Q: What is the starting design, and how does it sit on its target?

The target is a bacterial metal-sensitive transcriptional repressor: MEMEEKKSCCANKTTKRPEEELRKLVNRLSRIEGQVNGVKKMLQNDAYCTDILIQVSACQAAFNSFTKELLASHIKGCVAEGIKNGDEEIVDELVRTLQKLMK

The starting antibody Fv is: VH: QVQLVQSGAEVKKPGSSVKVSCKASGGTSGFVYFSWVRQAPGQGLEYLGEVNLLTGVTNYNKKFKGRVTITADKSTSTAYMELSSLRSEDTAVYYCARTYDRYGPDDDNDEYWGQGTMVTVSS VL: DVVMTQSPLSLPVTLGQPASISCRSSQSLLDDDGNNYLNWFQQRPGQSPRRLIYKGSNRDSGVPDRFSGSGSGTDFTLKISRVEAEDVGVYYCMQYDVDPFTFGQGTKLEIK

Modelled complex:
Amino acid sequence: MEMEEKKSCCANKTTKRPEEELRKLVNRLSRIEGQVNGVKKMLQNDAYCTDILIQVSACQAAFNSFTKELLASHIKGCVAEGIKNGDEEIVDELVRTLQKLMK
Amino acid sequence: QVQLVQSGAEVKKPGSSVKVSCKASGGTSGFVYFSWVRQAPGQGLEYLGEVNLLTGVTNYNKKFKGRVTITADKSTSTAYMELSSLRSEDTAVYYCARTYDRYGPDDDNDEYWGQGTMVTVSS
Amino acid sequence: DVVMTQSPLSLPVTLGQPASISCRSSQSLLDDDGNNYLNWFQQRPGQSPRRLIYKGSNRDSGVPDRFSGSGSGTDFTLKISRVEAEDVGVYYCMQYDVDPFTFGQGTKLEIK
Repeated sequence: MEMEEKKSCCANKTTKRPEEELRKLVNRLSRIEGQVNGVKKMLQNDAYCTDILIQVSACQAAFNSFTKELLASHIKGCVAEGIKNGDEEIVDELVRTLQKLMK
Repeated sequence: QVQLVQSGAEVKKPGSSVKVSCKASGGTSGFVYFSWVRQAPGQGLEYLGEVNLLTGVTNYNKKFKGRVTITADKSTSTAYMELSSLRSEDTAVYYCARTYDRYGPDDDNDEYWGQGTMVTVSS
Repeated sequence: DVVMTQSPLSLPVTLGQPASISCRSSQSLLDDDGNNYLNWFQQRPGQSPRRLIYKGSNRDSGVPDRFSGSGSGTDFTLKISRVEAEDVGVYYCMQYDVDPFTFGQGTKLEIK
């Protein structure tokens, strides 16, 4: 009776992550949240535009790194598992997602 | 080149507070943090936290549970670390460092350290 | 917290001979961007720490070629190809992948 163990995380449209991976991803997102709040305070305090733009660039770099890590994890996990289980839609879904991200 | 100059040694009683300053000379980048690290006599290094000079955003080591406050003054290029409710185990050399965001460009990834500030907590 | 374990804690070395210091983390420091978020520091007697290696293997400017960092994930090594008298001091690894950033216990390098 191994049917439950053959479900991919993609079949339920959820992703379960090891605790260490989840903590790492949440920690990165928490730092980004802090940076965004810092930019908001700079704006409210009339900070010079160039200083704000540099900090926005730092936020973008942090988000880009987070996105790459999340996407790599998804490919190595859910997408790989879905392919092994004959989920033909998983690759098409990934392609559509990438097309939206790569504008 | 960047130099970091810290305030002088301090002797404090238990229960009081200390505020150490760290003044940077040289340029500022949007990817830099001022980090604080301490070293008790004969012991290793321990991270306290950091502040981004431009945003004022801080990250703290939770071990210190709100006893540490790290701030920065952009106009003077100076970072401050205040440690409250001092205990004898807080006796240490306190270092500041100008560190770099892990996601910043590698060609701008330089790190600079201050000379250290001895804080002695004794009754 | 991520625990960083250095070995050995004391390292007597003959001048001109190689030295090797191990650092192990309690979880992987390798991100999917291919970077290992680990630094190596040198602290000479009476001085402030100095970063030698960043991101596991990148040598800081001004650091002699005899210093190299290697390893990935959880196991890292700092090597000195030929120890010189000026290399005496304590060496630390530090992870900066996950808050709070944590250091190893230190490895004291001495000339025997």

A: It lies across the target's helices. Numbering is sequential along each chain; H: and L: mark the heavy and light chains, and target residues have no prefix. Heavy-chain loops cover G34, G38, Q55 and A58, while acidic residues, mostly from the light chain, face K24, R28 and R31. All structures here are modeled, and every binding outcome is a prediction from them, not a measurement.

Q: What comes of G to I at position H:30 with Y to N at position H:103?

A: The pair is predicted to be neutral and is not kept. H:I30 trades a backbone hydrogen bond to Q55 for contact with I54. H:N103 touches A61 and A62 but loses the tyrosine's hydrogen bond to R28, so gains and losses may cancel.

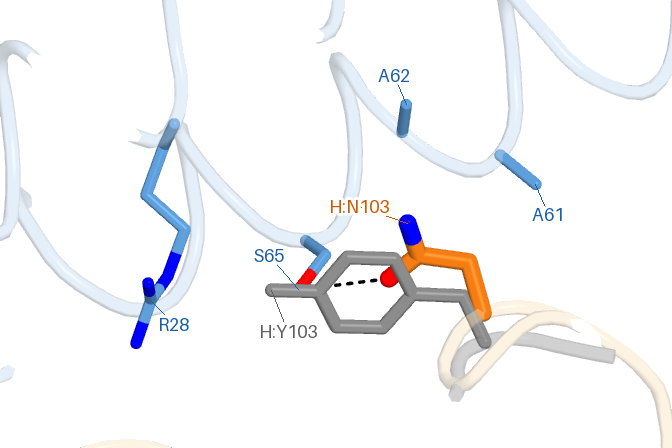
Y to N at position H:103 near R28, A61, A62 and S65, with the old side chain gray, the new orange and target residues blue. In every panel, a dashed line is a polar contact in that particular model; some don't hold up in repeat predictions, and the text doesn't count them.

Q: And F to N at position H:31?

A: Predicted affinity is about the same, so the starting design stays. This CDR-H1 residue exchanges nonpolar contact with A58 for a hydrogen bond to Q55. Elsewhere, L:D97 loses its salt bridge to R28.

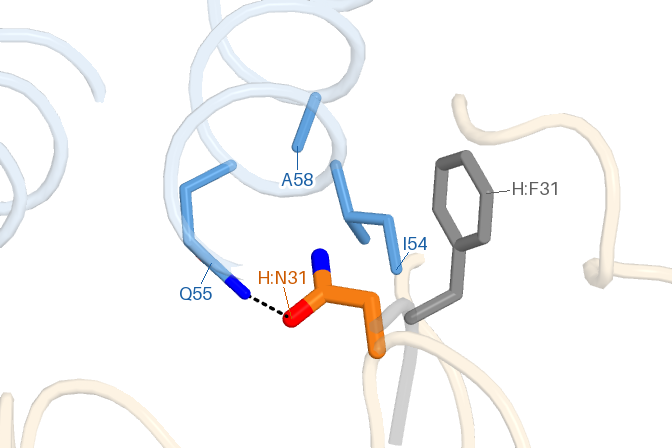
F to N at position H:31, with I54, Q55 and A58.

Q: What about R to Q at position H:102 with Y to N at position H:103?

A: The predicted effect is negative. These CDR-H3 mutations remove a positive charge near R28 and R31, along with a ring resting against A62 and S65. The variant cannot be placed reliably on the target, so contacts do not explain the loss.

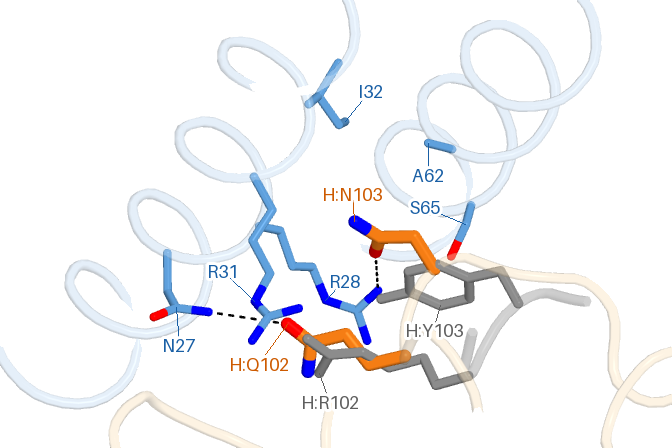
R to Q at position H:102 and Y to N at position H:103, with R28, R31, A62 and S65.

Q: How does T to S at position H:55 fare?

A: It is predicted to strengthen binding and becomes the best design so far. In CDR-H2, serine meets G38, M42 and Q55, just as threonine does. Shedding a methyl group may ease a close fit, though the contacts reveal no cause.

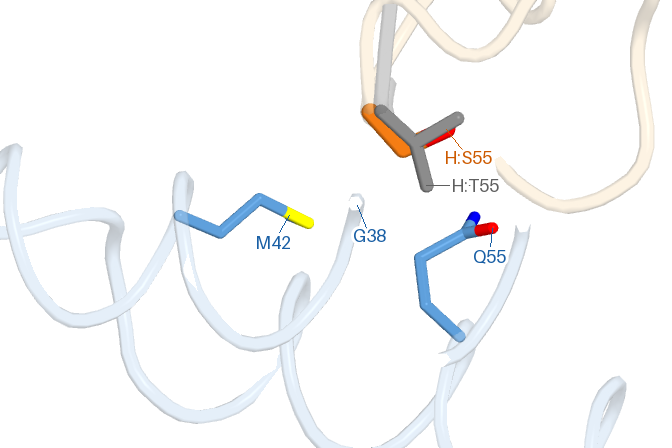
T to S at position H:55, with G38, M42 and Q55.

Q: On that background, what about F to I at position H:31 with D to E at position L:31?

A: Predicted affinity is lower. Isoleucine keeps A58 but misses I54, which the phenylalanine reaches in this background. L:E31 retains the salt bridges to K24 and R28, while L:D97 loses R28. Neither mutation can be blamed separately.

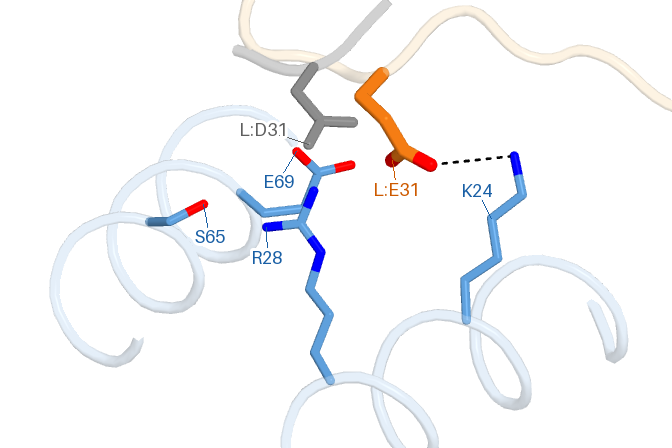
D to E at position L:31, with K24, R28, S65 and E69.

Q: What does D to L at position H:101 do?

A: It is predicted to be deleterious. Neither side chain does more than graze the target, but nearby H:Y103 loses its contact with A61 and its hydrogen bond to S65. The aspartate may help shape CDR-H3.

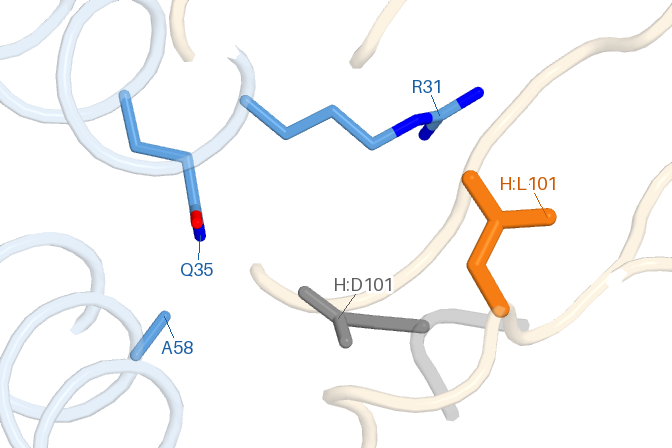
D to L at position H:101, with R31, Q35 and A58.

Q: What about F to N at position H:31, now alongside H:S55?

A: This is a predicted gain, and it is carried forward. Asparagine gives up A58, keeps I54 and hydrogen-bonds to Q55, while H:L54 gains contact with the target's I54. The same mutation is neutral alongside H:T55, so its value seems to depend on the other residues around Q55.

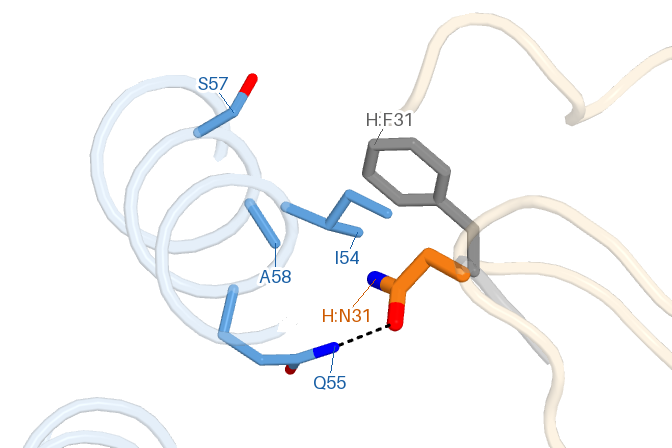
F to N at position H:31, with I54, Q55, S57 and A58.

Q: And R to P at position H:102 with D to S at position L:32?

A: The predicted effect is neutral, and neither is kept. Proline removes the positive charge near R31 but makes no lasting contact. In CDR-L1, serine replaces a like-charge approach to E69 with a hydrogen bond, at the cost of a salt bridge to K76.

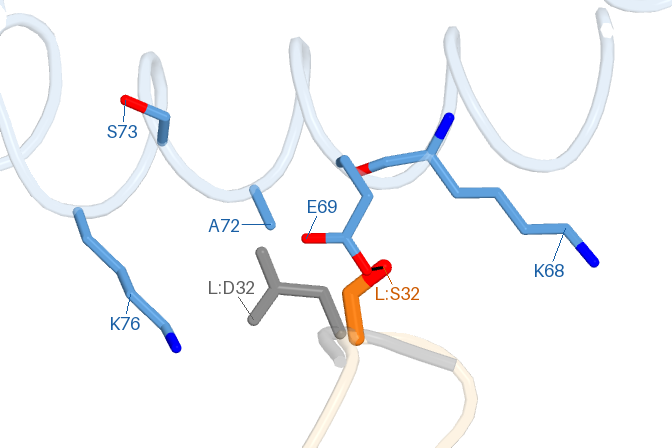
D to S at position L:32, with K68, E69, A72 and K76.

Q: What happens with D to H at position L:99?

A: There is a large predicted loss. This CDR-L3 aspartate hydrogen-bonds to N27 and forms a salt bridge with R31. Histidine, bulkier and not acidic, probably cannot fill that role, although the variant has no dependable modeled placement to inspect.

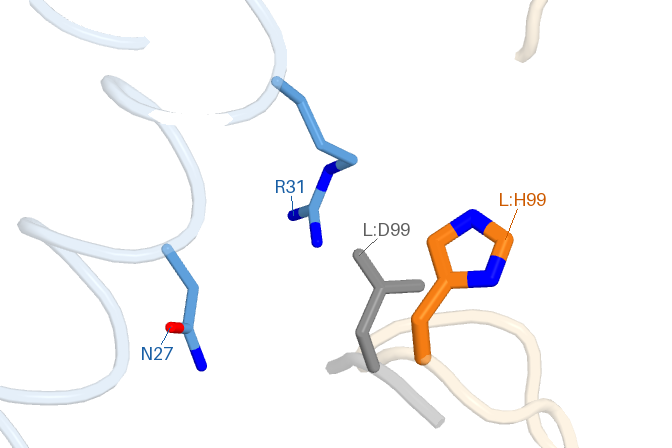
D to H at position L:99, with N27 and R31.

Q: How about D to S at position L:32 with V to L at position L:98?

A: The pair is predicted to be beneficial and joins the best design so far. Serine again hydrogen-bonds to E69, the longer leucine reaches N27 as well as K24, and L:Q27 gains a hydrogen bond to R23. Less repulsion and fuller packing may both help, but neither mutation is tested alone.

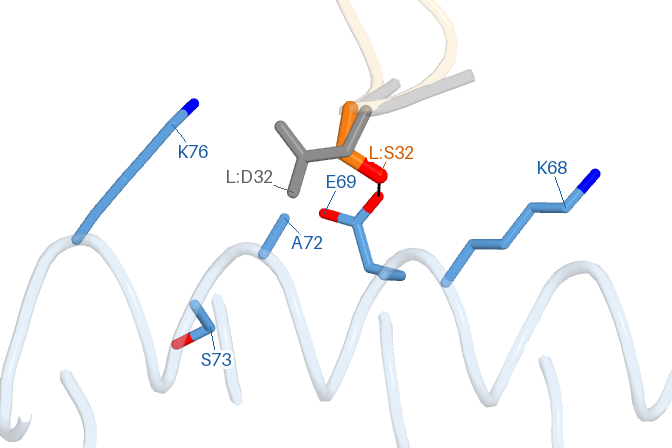
D to S at position L:32, with K68, E69, A72 and K76.

Q: What about D to W at both positions L:97 and L:99?

A: That is predicted to weaken binding. The aspartates' salt bridges to K24 and R31 disappear. L:W97 leans on R28 and L:W99 holds N27 only through its backbone, so aromatic bulk seems a poor exchange for this pair of charges.

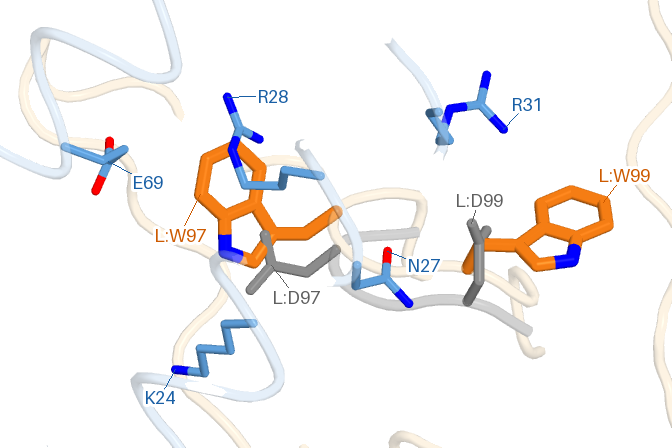
D to W at positions L:97 and L:99, with K24, N27, R28 and R31.

Q: And N to R at position H:52 with F to Y at position L:101?

A: The predicted effect is negative. Arginine forfeits the asparagine's hydrogen bond to Q55 and brings positive charge near R31. That may outweigh the tyrosine's new hydrogen bond to R31, though their effects are not separated.

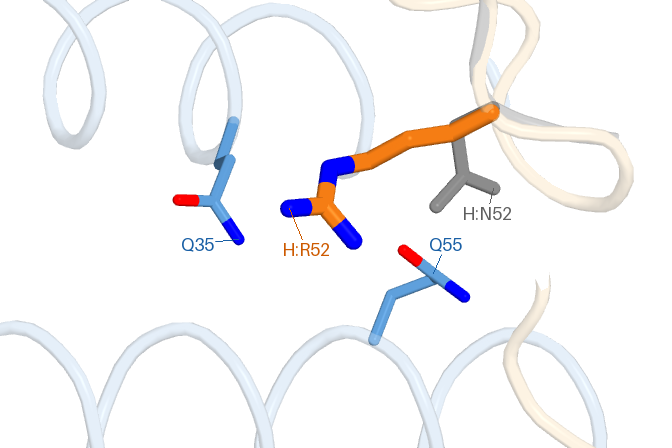
N to R at position H:52, with Q35 and Q55.

Q: What does Q to R at position L:27 change?

A: Predicted affinity holds level, and glutamine stays. Either residue lies against E20, but arginine swaps the hydrogen bond to R23 for a like-charge encounter. A regained salt bridge between L:D97 and R28 may compensate.

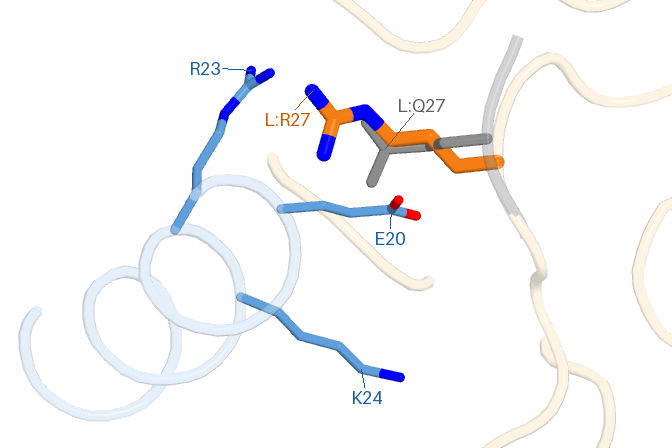
Q to R at position L:27, with E20, R23 and K24.

Q: How about D to W at position L:97 with F to E at position L:101?

A: This variant is predicted to be neutral and is set aside. Tryptophan rests against K24 in place of a salt bridge, and glutamate finds no stable partner where phenylalanine only brushes R31. This hints that the double tryptophan's loss owes more to position L:99.

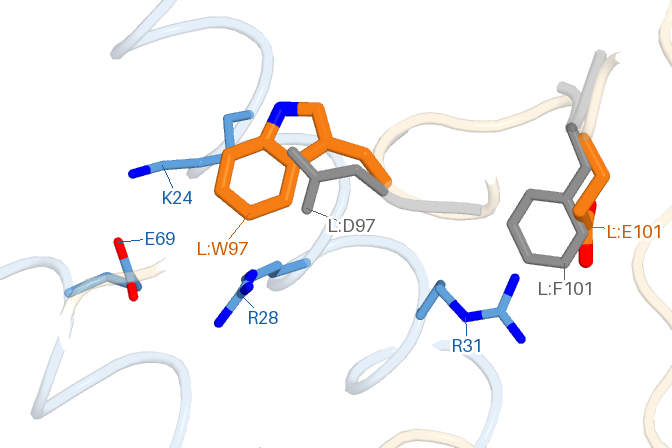
D to W at position L:97 and F to E at position L:101, with K24, R28 and R31.

Q: And V to T at position H:57?

A: No real change is predicted, so valine remains. The similarly shaped threonine still touches G34 and adds a hydrogen bond to its backbone, which may only repay the cost of taking a hydroxyl out of water.

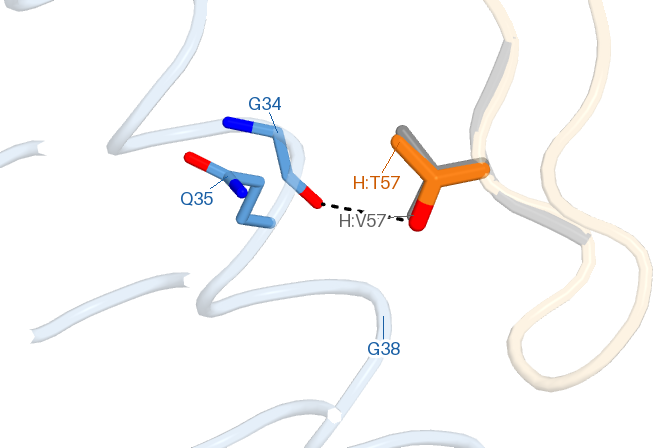
V to T at position H:57, with G34, Q35 and G38.

Q: What comes of Y to F at position H:103 with D to E at position L:33?

A: Predicted affinity is higher, and both are kept. Lacking the hydroxyl, the ring loses its hydrogen bond to R28 but adds contact with nonpolar A61 and A62. The longer glutamate forms a salt bridge with K68, where aspartate has no regular partner. Either could drive the gain, which comes despite L:D31 losing its salt bridges.

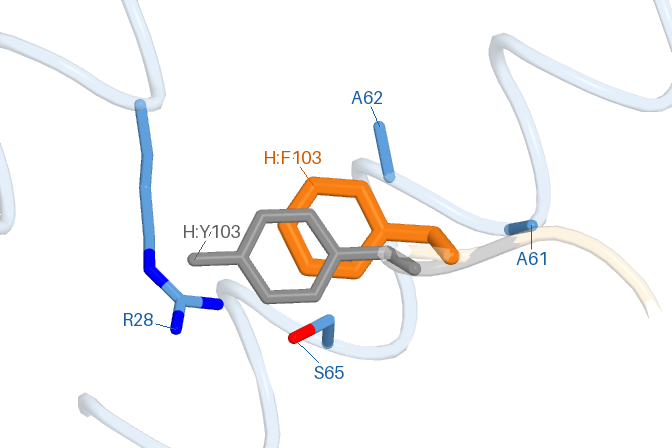
Y to F at position H:103, with R28, A61, A62 and S65.

Q: What about D to G at position L:99?

A: It brings a predicted loss. Glycine hardly reaches N27, and the hydrogen bonds there vanish along with the salt bridge to R31. Since small and large replacements both fare worse, the aspartate's chemistry appears to matter more than size.

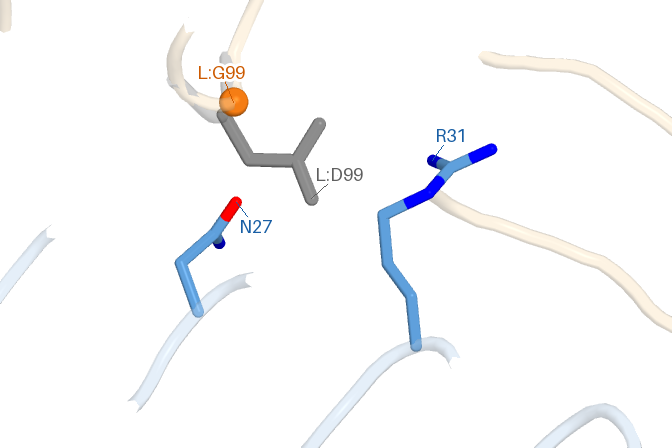
D to G at position L:99, with N27 and R31.

Q: Which design is best overall?

A: The one combining H:N31, H:S55, H:F103, L:S32, L:E33 and L:L98, whose predicted affinity is far higher than the starting design's.

Its sequence is: VH: QVQLVQSGAEVKKPGSSVKVSCKASGGTSGNVYFSWVRQAPGQGLEYLGEVNLLSGVTNYNKKFKGRVTITADKSTSTAYMELSSLRSEDTAVYYCARTYDRFGPDDDNDEYWGQGTMVTVSS VL: DVVMTQSPLSLPVTLGQPASISCRSSQSLLDSEGNNYLNWFQQRPGQSPRRLIYKGSNRDSGVPDRFSGSGSGTDFTLKISRVEAEDVGVYYCMQYDLDPFTFGQGTKLEIK

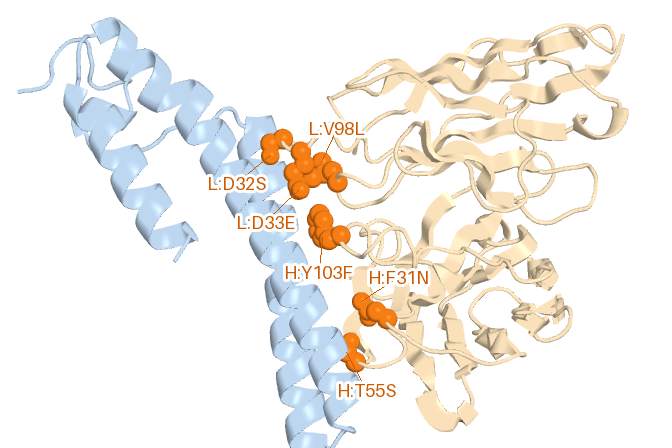
The whole final complex, with the target pale blue, the binder pale orange and side chains that differ from the start as orange spheres.

Q: What does this target want from a binder?

A: The predictions favor acids facing R31, namely H:E50 and especially L:D99, which also holds N27. Around Q55 they favor compact polar side chains: H:N31, H:N52 and H:S55. On the evidence of paired mutations, they also favor a nonpolar ring at H:103 against A61 and A62, leucine at L:98 beside K24 and N27, serine at L:32 beside E69, and an acid at L:33 long enough to reach K68.

They argue against replacing L:D99, putting leucine in place of H:D101 and, less certainly, placing arginine at H:52. An extra hydrogen bond alone does not ensure a predicted gain.